# Shaping a minibinder against a DUF493 protein

The starting design is a 92-residue minibinder that lays its fourth helix across the strands of its target, a DUF493 domain-containing protein from Sulfurimonas sp.

Target sequence: MDAQVKSEEKYAKLSIAYEGKKESELVCSTVDKIIAKYDIQPLTYTCNISDTKNVMVIEYQDDADRVVGDIFEEIIKTLDIPICD

Starting design: SARRLADELRRLLRDSPDRRDEVIAAIDRAARSMIVNRGRSPEDVAALLIGIIEEYPGGRGYAKLARRYVRVAQNQVENVAWVERKERRRNQ

Here is the predicted structure of the unmutated complex.
Amino acid sequence: MDAQVKSEEKYAKLSIAYEGKKESELVCSTVDKIIAKYDIQPLTYTCNISDTKNVMVIEYQDDADRVVGDIFEEIIKTLDIPICD
Amino acid sequence: SARRLADELRRLLRDSPDRRDEVIAAIDRAARSMIVNRGRSPEDVAALLIGIIEEYPGGRGYAKLARRYVRVAQNQVENVAWVERKERRRNQ
């Protein structure tokens, strides 16, 4: 399970690559629980790569502030994903 | 085909622009066909779709959605490449 973060002016994106049924359930439930805690709400969708490989995308537009960074950090930490710069 | 999907979008914008879910689906299908299946640049596809949308009075309000679905299709291409690179590294 891996993640990437992209941040621009008025745009932030977290992408989470995962594989298989167990990781799919963990990623979906974790993201849903965490984003529900905040007033700002993202656009979320899944990119299907293959039968077992997917990428969840979480996008915030016009909300490029500390709250979005806190949300992404909470998701990454809860899923225990190492992030490379 | 990408031409057929663009023509379907034109028809909806001309005849039934108030059917928002159908217009959105047509935008999504066209963007995906052009970017994911045909490998066209996201910038060119965005300009094309926005041009179609602005051609019709019923297109008002859909330009932002066109940019959104171009980004979704671009993310699909980038994410496939990302996962493939990860697989190559893991198999080495």

Along that helix, binder Val72 rests on target Tyr45, and binder Asn75 hydrogen-bonds to target Lys13, Tyr45 and Glu59. Farther on, binder Trp82 lies across several strand residues, and binder Lys86, Glu87 and Arg90 form salt bridges. Below, residues belong to the binder unless marked as the target's.

All structures and binding outcomes here are computational estimates, not measurements. Each mutant is built on and compared with the working design, the best so far.

## 1. Glu43→Asp and Gly58→Ala

Neither Glu43 in helix 3 nor Gly58 in a loop steadily touches the target. What comes of shortening one and adding a methyl group to the other?

Prediction: The mutant ranks about the same and is set aside. Neither new residue engages the target, which probably explains the tie.

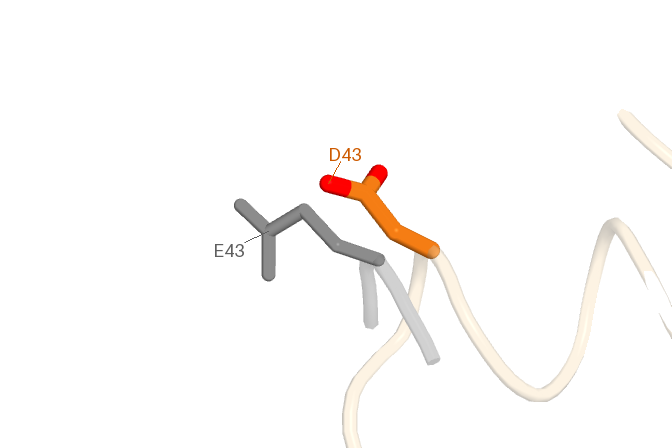
Glu43→Asp, with the old side chain gray and the new orange; target residues, blue in close-ups, are too distant to appear. Only one of the repeated predictions is pictured each time, with dashes for its possible hydrogen bonds; a bond that most other predictions lack is treated as absent in the text.

## 2. Val80→Ile

Val80 in helix 4 leans on target Ile49. Does an extra carbon matter?

Prediction: Expected affinity hardly moves, so valine stays. Isoleucine only grazes target Ile49, apparently adding no useful packing.

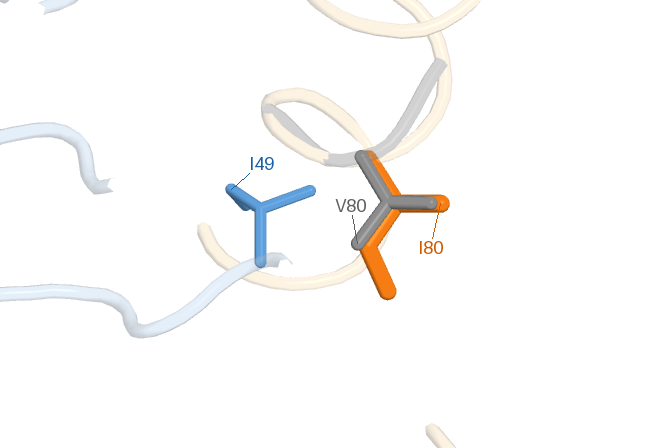
Val80→Ile beside target Ile49.

## 3. Glu78→Gly

Glu78 in helix 4 just brushes target Lys13. What happens without its side chain?

Prediction: The mutant is predicted to bind more weakly. Glycine has no lasting target contact. Its flexibility may loosen the helix, and an attraction to the target lysine may also be lost.

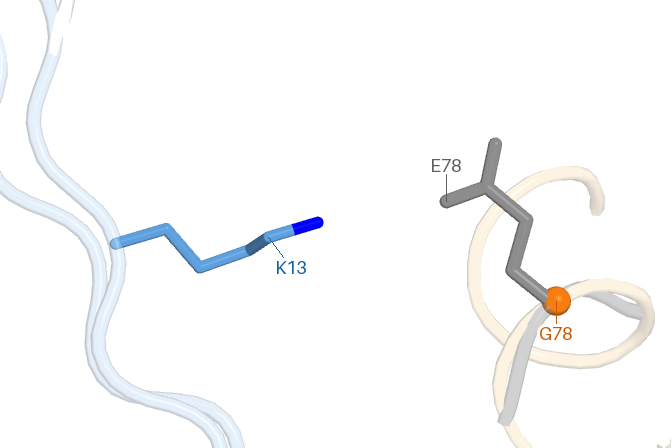
Glu78→Gly near target Lys13.

## 4. Asp28→Asn and Pro57→Leu

Asp28 in helix 2 and Pro57 in helix 3 both lack steady target contacts. Does replacing them make a difference?

Prediction: The pair ranks better and becomes the working design. Helix 2 now joins the interface: Asn28 sits against target Cys47, Asn28 and Arg32 hydrogen-bond to the backbone of target Asn48 in place of Gln76, and Arg20 and Ile24 reach target Leu43 and Tyr45. Leu57 stays off the target. The broader footprint may explain the gain, but neither change can be credited alone.

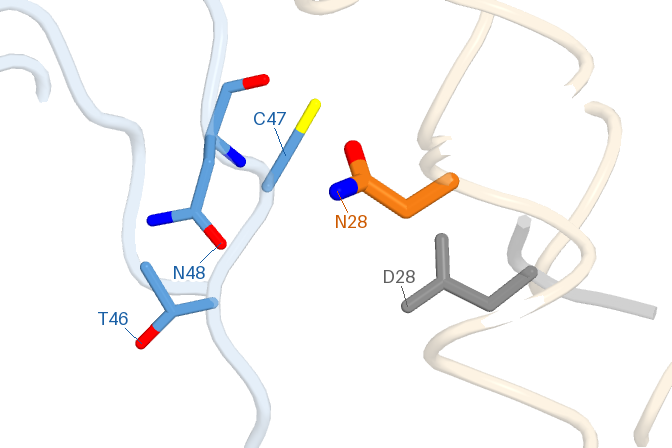
Asp28→Asn by target Thr46, Cys47 and Asn48, with the old binder overlaid on the new pose.

## 5. Arg71→His and Asn75→Glu

In helix 4, Arg71 forms a salt bridge with target Glu8 and touches target Tyr11, while Asn75 hydrogen-bonds to target Tyr11, Lys13, Tyr45 and Glu59. How do histidine and glutamate compare?

Prediction: This is a large predicted loss. His71 hydrogen-bonds to target Tyr11 and Glu59, but the salt bridge is gone. Glu75 pairs with target Lys13 yet sits near target Glu59. Trading a hydrogen-bond network for neighbouring negative charges probably contributes.

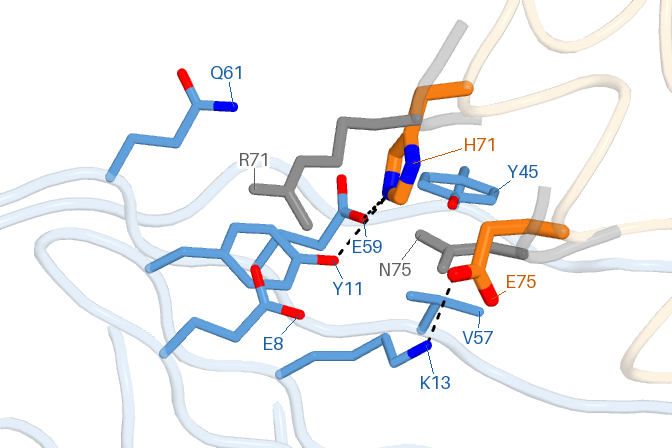
Arg71→His and Asn75→Glu among target Glu8, Tyr11, Lys13, Tyr45 and Glu59.

## 6. Asn28→Asp and Glu84→Gln

Asn28 touches target Cys47 and the backbone of target Asn48; Glu84 in helix 4 has no steady partner. What if one gains a charge and the other loses one?

Prediction: The ranking is essentially level, and the working design stands. Asp28 keeps both contacts, suggesting that the gain in mutant 4 does not depend on an amide here.

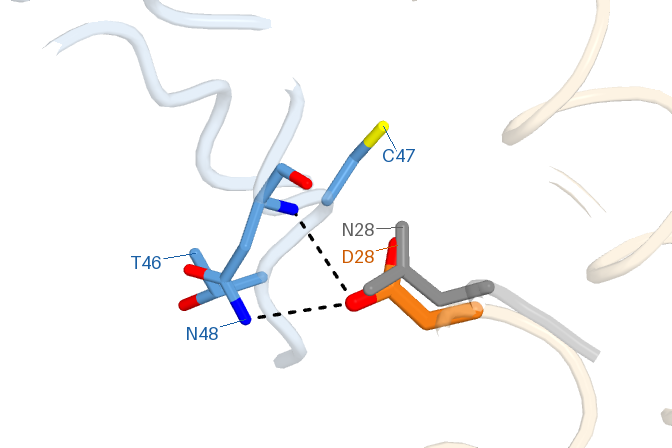
Asn28→Asp beside target Thr46, Cys47 and Asn48.

## 7. Arg71→Asn and Trp82→Ser

Arg71 reaches target Glu8 and Tyr11, and Trp82 covers target Asp2, Ala3, Gln4, Ser15, Ala17 and Val55. How do smaller polar residues fare?

Prediction: The mutant comes out far behind in the prediction. Asn71 merely skims target Tyr45 and Glu59, and Ser82 holds no steady contact. Losing the broad ring and losing the salt bridge could both matter.

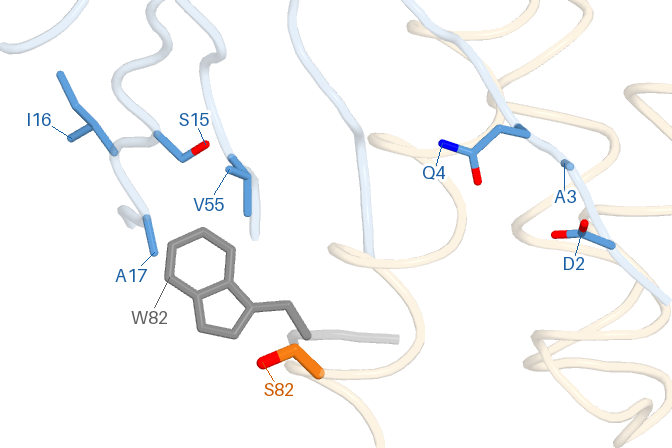
Trp82→Ser over target Asp2, Ala3, Gln4, Ser15, Ala17 and Val55.

## 8. Gln76→Asp and Glu87→Lys

In helix 4, Gln76 lies against target Tyr45 and Cys47, and Glu87 forms a salt bridge with target Lys53. What follows from altering both charges?

Prediction: The changes are expected to reduce affinity. Asp76 retains only target Cys47, and Lys87 scarcely meets target Lys53. Shorter reach at 76 and the broken charge pair at 87 are both plausible causes.

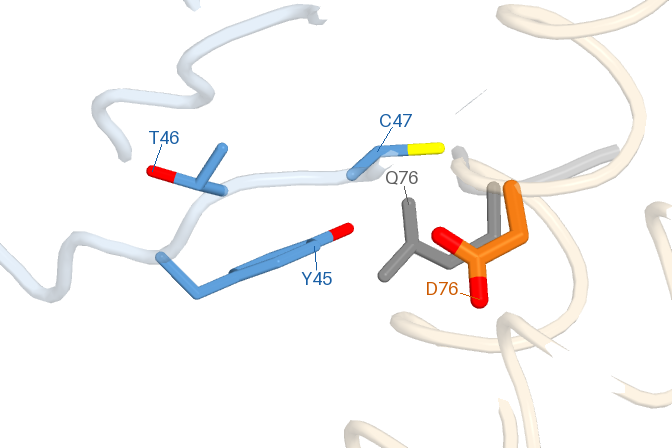
Gln76→Asp next to target Tyr45, Thr46 and Cys47.

## 9. Asn79→Ala

Asn79 in helix 4 nestles against target Cys47 and Val55. What does trimming it to alanine do?

Prediction: The mutant is predicted to bind more tightly, and Ala79 is carried forward. It touches the same target residues. A methyl group probably suits this nonpolar spot better than an amide, which is costly to bury without hydrogen bonds.

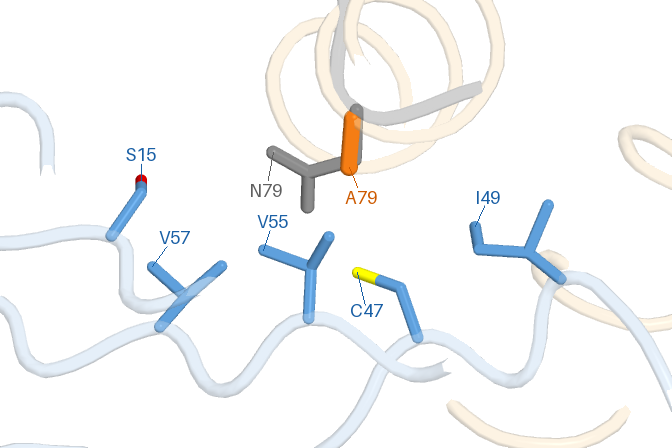
Asn79→Ala facing target Cys47 and Val55.

## 10. Arg20→Gln and Ala79→Lys

Arg20 in helix 2 rests on target Leu43, and Ala79 on target Cys47 and Val55. What is the effect of glutamine and lysine here?

Prediction: The pair ranks far worse. Gln20 barely reaches target Leu43. Lys79 keeps alanine's contacts and hydrogen-bonds to target Ser15, but approaches the positive target Lys13, while Arg71 and Arg90 lose their salt bridges. Bulk and repulsion at 79 may contribute, though that change is not isolated.

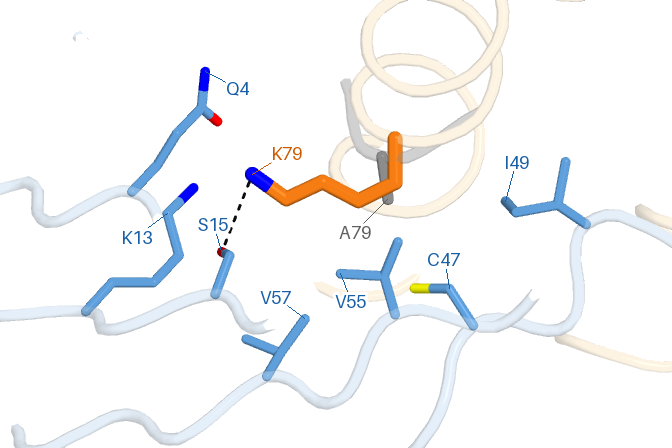
Ala79→Lys among target Lys13, Ser15, Cys47 and Val55.

## 11. Trp82→Met

Trp82 spans the target patch around Ala3, Ala17 and Val55. How does a slimmer, flexible hydrophobic residue compare?

Prediction: Weaker binding is expected. Met82 keeps much of the patch but loses target Asp2 and Val55, and helix 2 contacts shift. The flat indole ring probably covers this surface more fully.

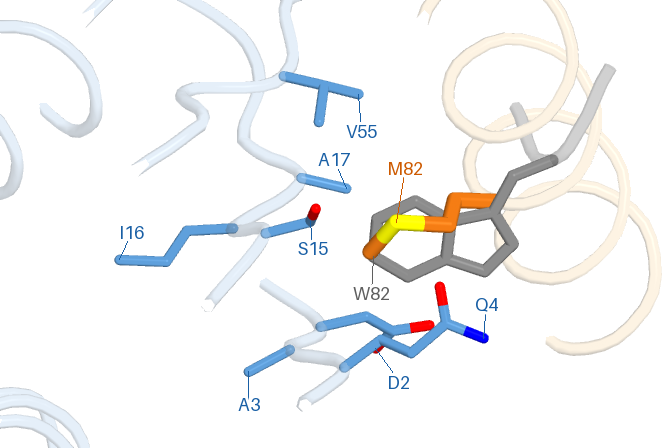
Trp82→Met above target Asp2, Ala3, Gln4, Ser15, Ala17 and Val55.

## 12. Arg20→His and Lys86→His

Arg20 meets target Leu43, while Lys86, late in helix 4, pairs with target Asp2. What if both become histidine?

Prediction: The result is a predicted loss. His20 has no steady contact, and His86 only brushes target Asp2. Shorter and mostly uncharged, histidine seems a poor substitute, though either site could be responsible.

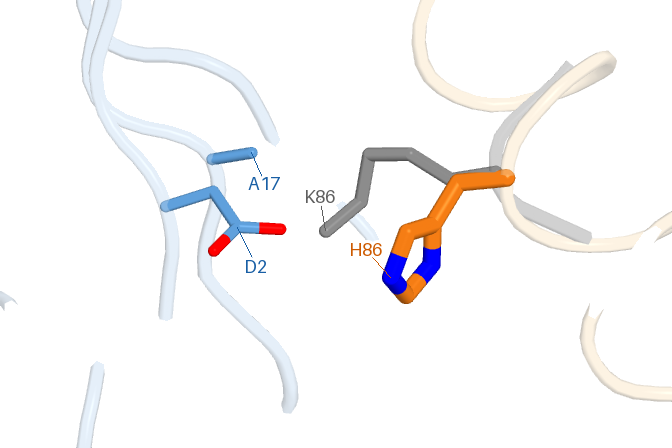
Lys86→His near target Asp2 and Ala17.

## 13. Ser33→Glu

Ser33 in helix 2 makes no sustained target contact. Does a negative charge register here?

Prediction: The mutant ranks about level, and serine remains. Glu33 also finds no partner, probably lying too far from the target to matter.

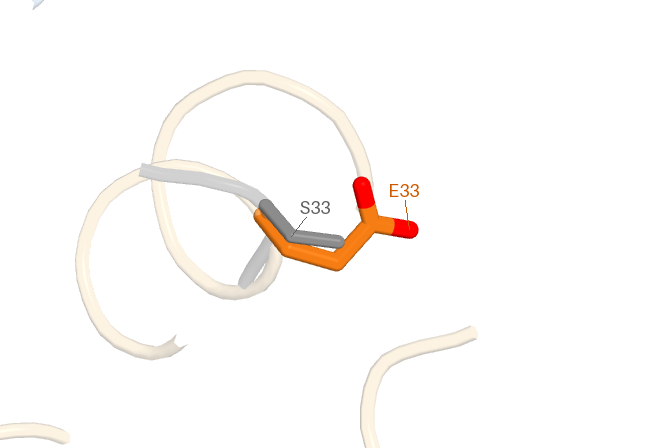
Ser33→Glu, with no target residue near enough to draw.

## 14. Val72→Phe

Val72 in helix 4 presses on target Tyr45. What happens when an aromatic ring takes its place?

Prediction: The change is expected to reduce affinity sharply. Phe72 still meets target Tyr45, but Arg20, Ile24 and Asn28 lose their packing against target Leu43, Tyr45 and Cys47. The larger ring may wedge helix 2 away.

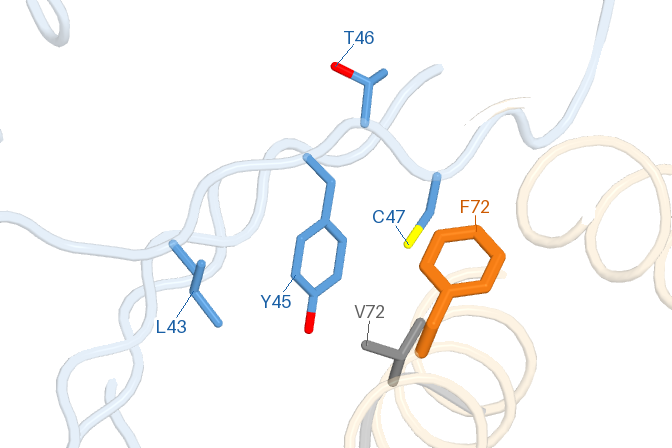
Val72→Phe alongside target Leu43, Tyr45 and Cys47.

## 15. Val80→Glu

Val80 sits against target Ile49. How does a charged side chain do there?

Prediction: It falls far behind in the prediction. Glu80 still touches target Ile49, but Arg32 no longer does, and Asn28 loses target Cys47 and Asn48. A carboxylate likely suits this hydrophobic loop residue poorly and unsettles helix 2.

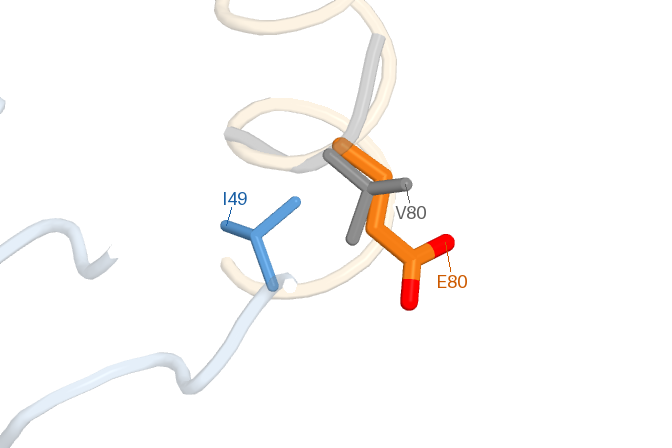
Val80→Glu against target Ile49.

## 16. Ala79→Phe

Ala79 contacts target Cys47 and Val55. What does a much larger nonpolar residue bring?

Prediction: Binding is predicted to be much weaker. Phe79 adds contacts with target Ser15 and Val57, but Asn75 loses its hydrogen bond to target Tyr11 and its packing against target Lys13. The space seems too tight to take a ring without disturbing its neighbours.

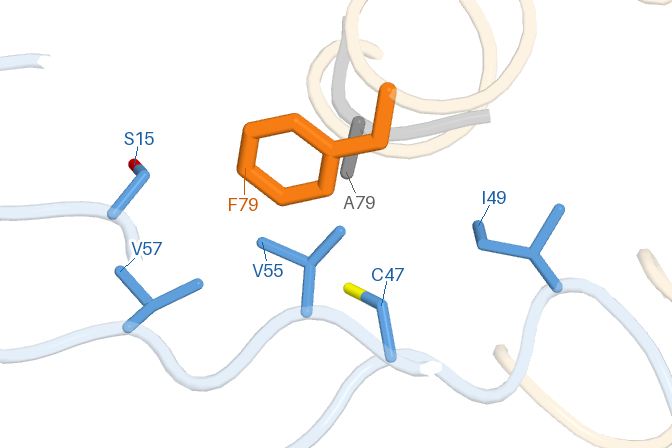
Ala79→Phe amid target Ser15, Cys47, Val55 and Val57.

## 17. Arg32→Met and Val80→Ile

Arg32 in helix 2 and Val80 both touch target Ile49. What comes of making them more hydrophobic?

Prediction: The ranking barely shifts, and neither change is kept. Both new residues meet target Ile49, and Ile80 also reaches target Cys47. The existing pair may already cover this spot adequately.

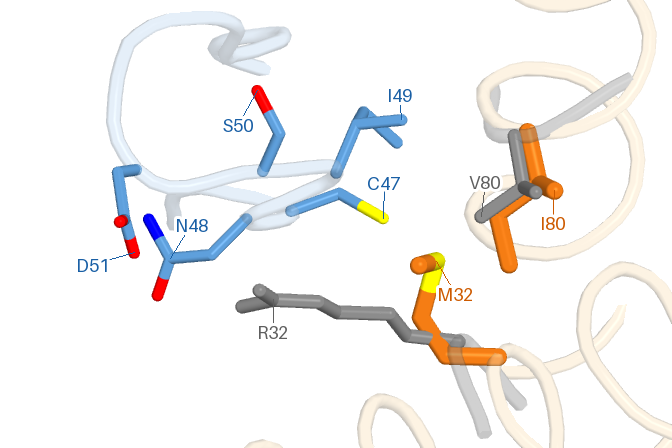
Arg32→Met and Val80→Ile around target Cys47, Asn48 and Ile49.

## What this target wants from a binder

The best design overall carries Asp28→Asn, Pro57→Leu and Asn79→Ala. It ranks better than the start, and its interface is predicted with confidence.

Final design: SARRLADELRRLLRDSPDRRDEVIAAINRAARSMIVNRGRSPEDVAALLIGIIEEYLGGRGYAKLARRYVRVAQNQVEAVAWVERKERRRNQ

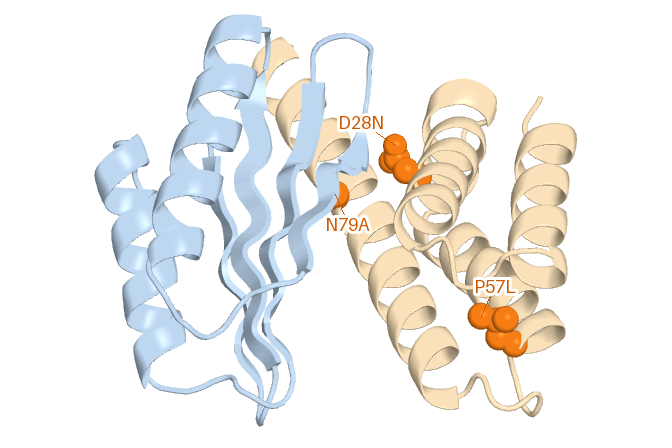
The final complex, with the target pale blue, the binder pale orange and side chains that differ from the start as orange spheres.

The predictions favor a helix 4 whose side chains are sized to fit the target's strands: compact valine at 72 on target Tyr45, tiny alanine at 79 against target Cys47 and Val55, valine or isoleucine at 80 on target Ile49, and broad tryptophan at 82. Helix 2 adds a second strip of contact, where either asparagine or aspartate at 28 can bond to the target backbone.

Around this core, they favor the hydrogen bonds of Asn75 and complementary charges: Arg71, Glu78, Lys86 and Glu87 opposite target Glu8, Lys13, Asp2 and Lys53, respectively. Most of that evidence comes from paired changes, so individual contributions are uncertain.

They argue against bulky residues at 72 or 79, a negative charge at 80, a smaller side chain at 82 and glycine at 78.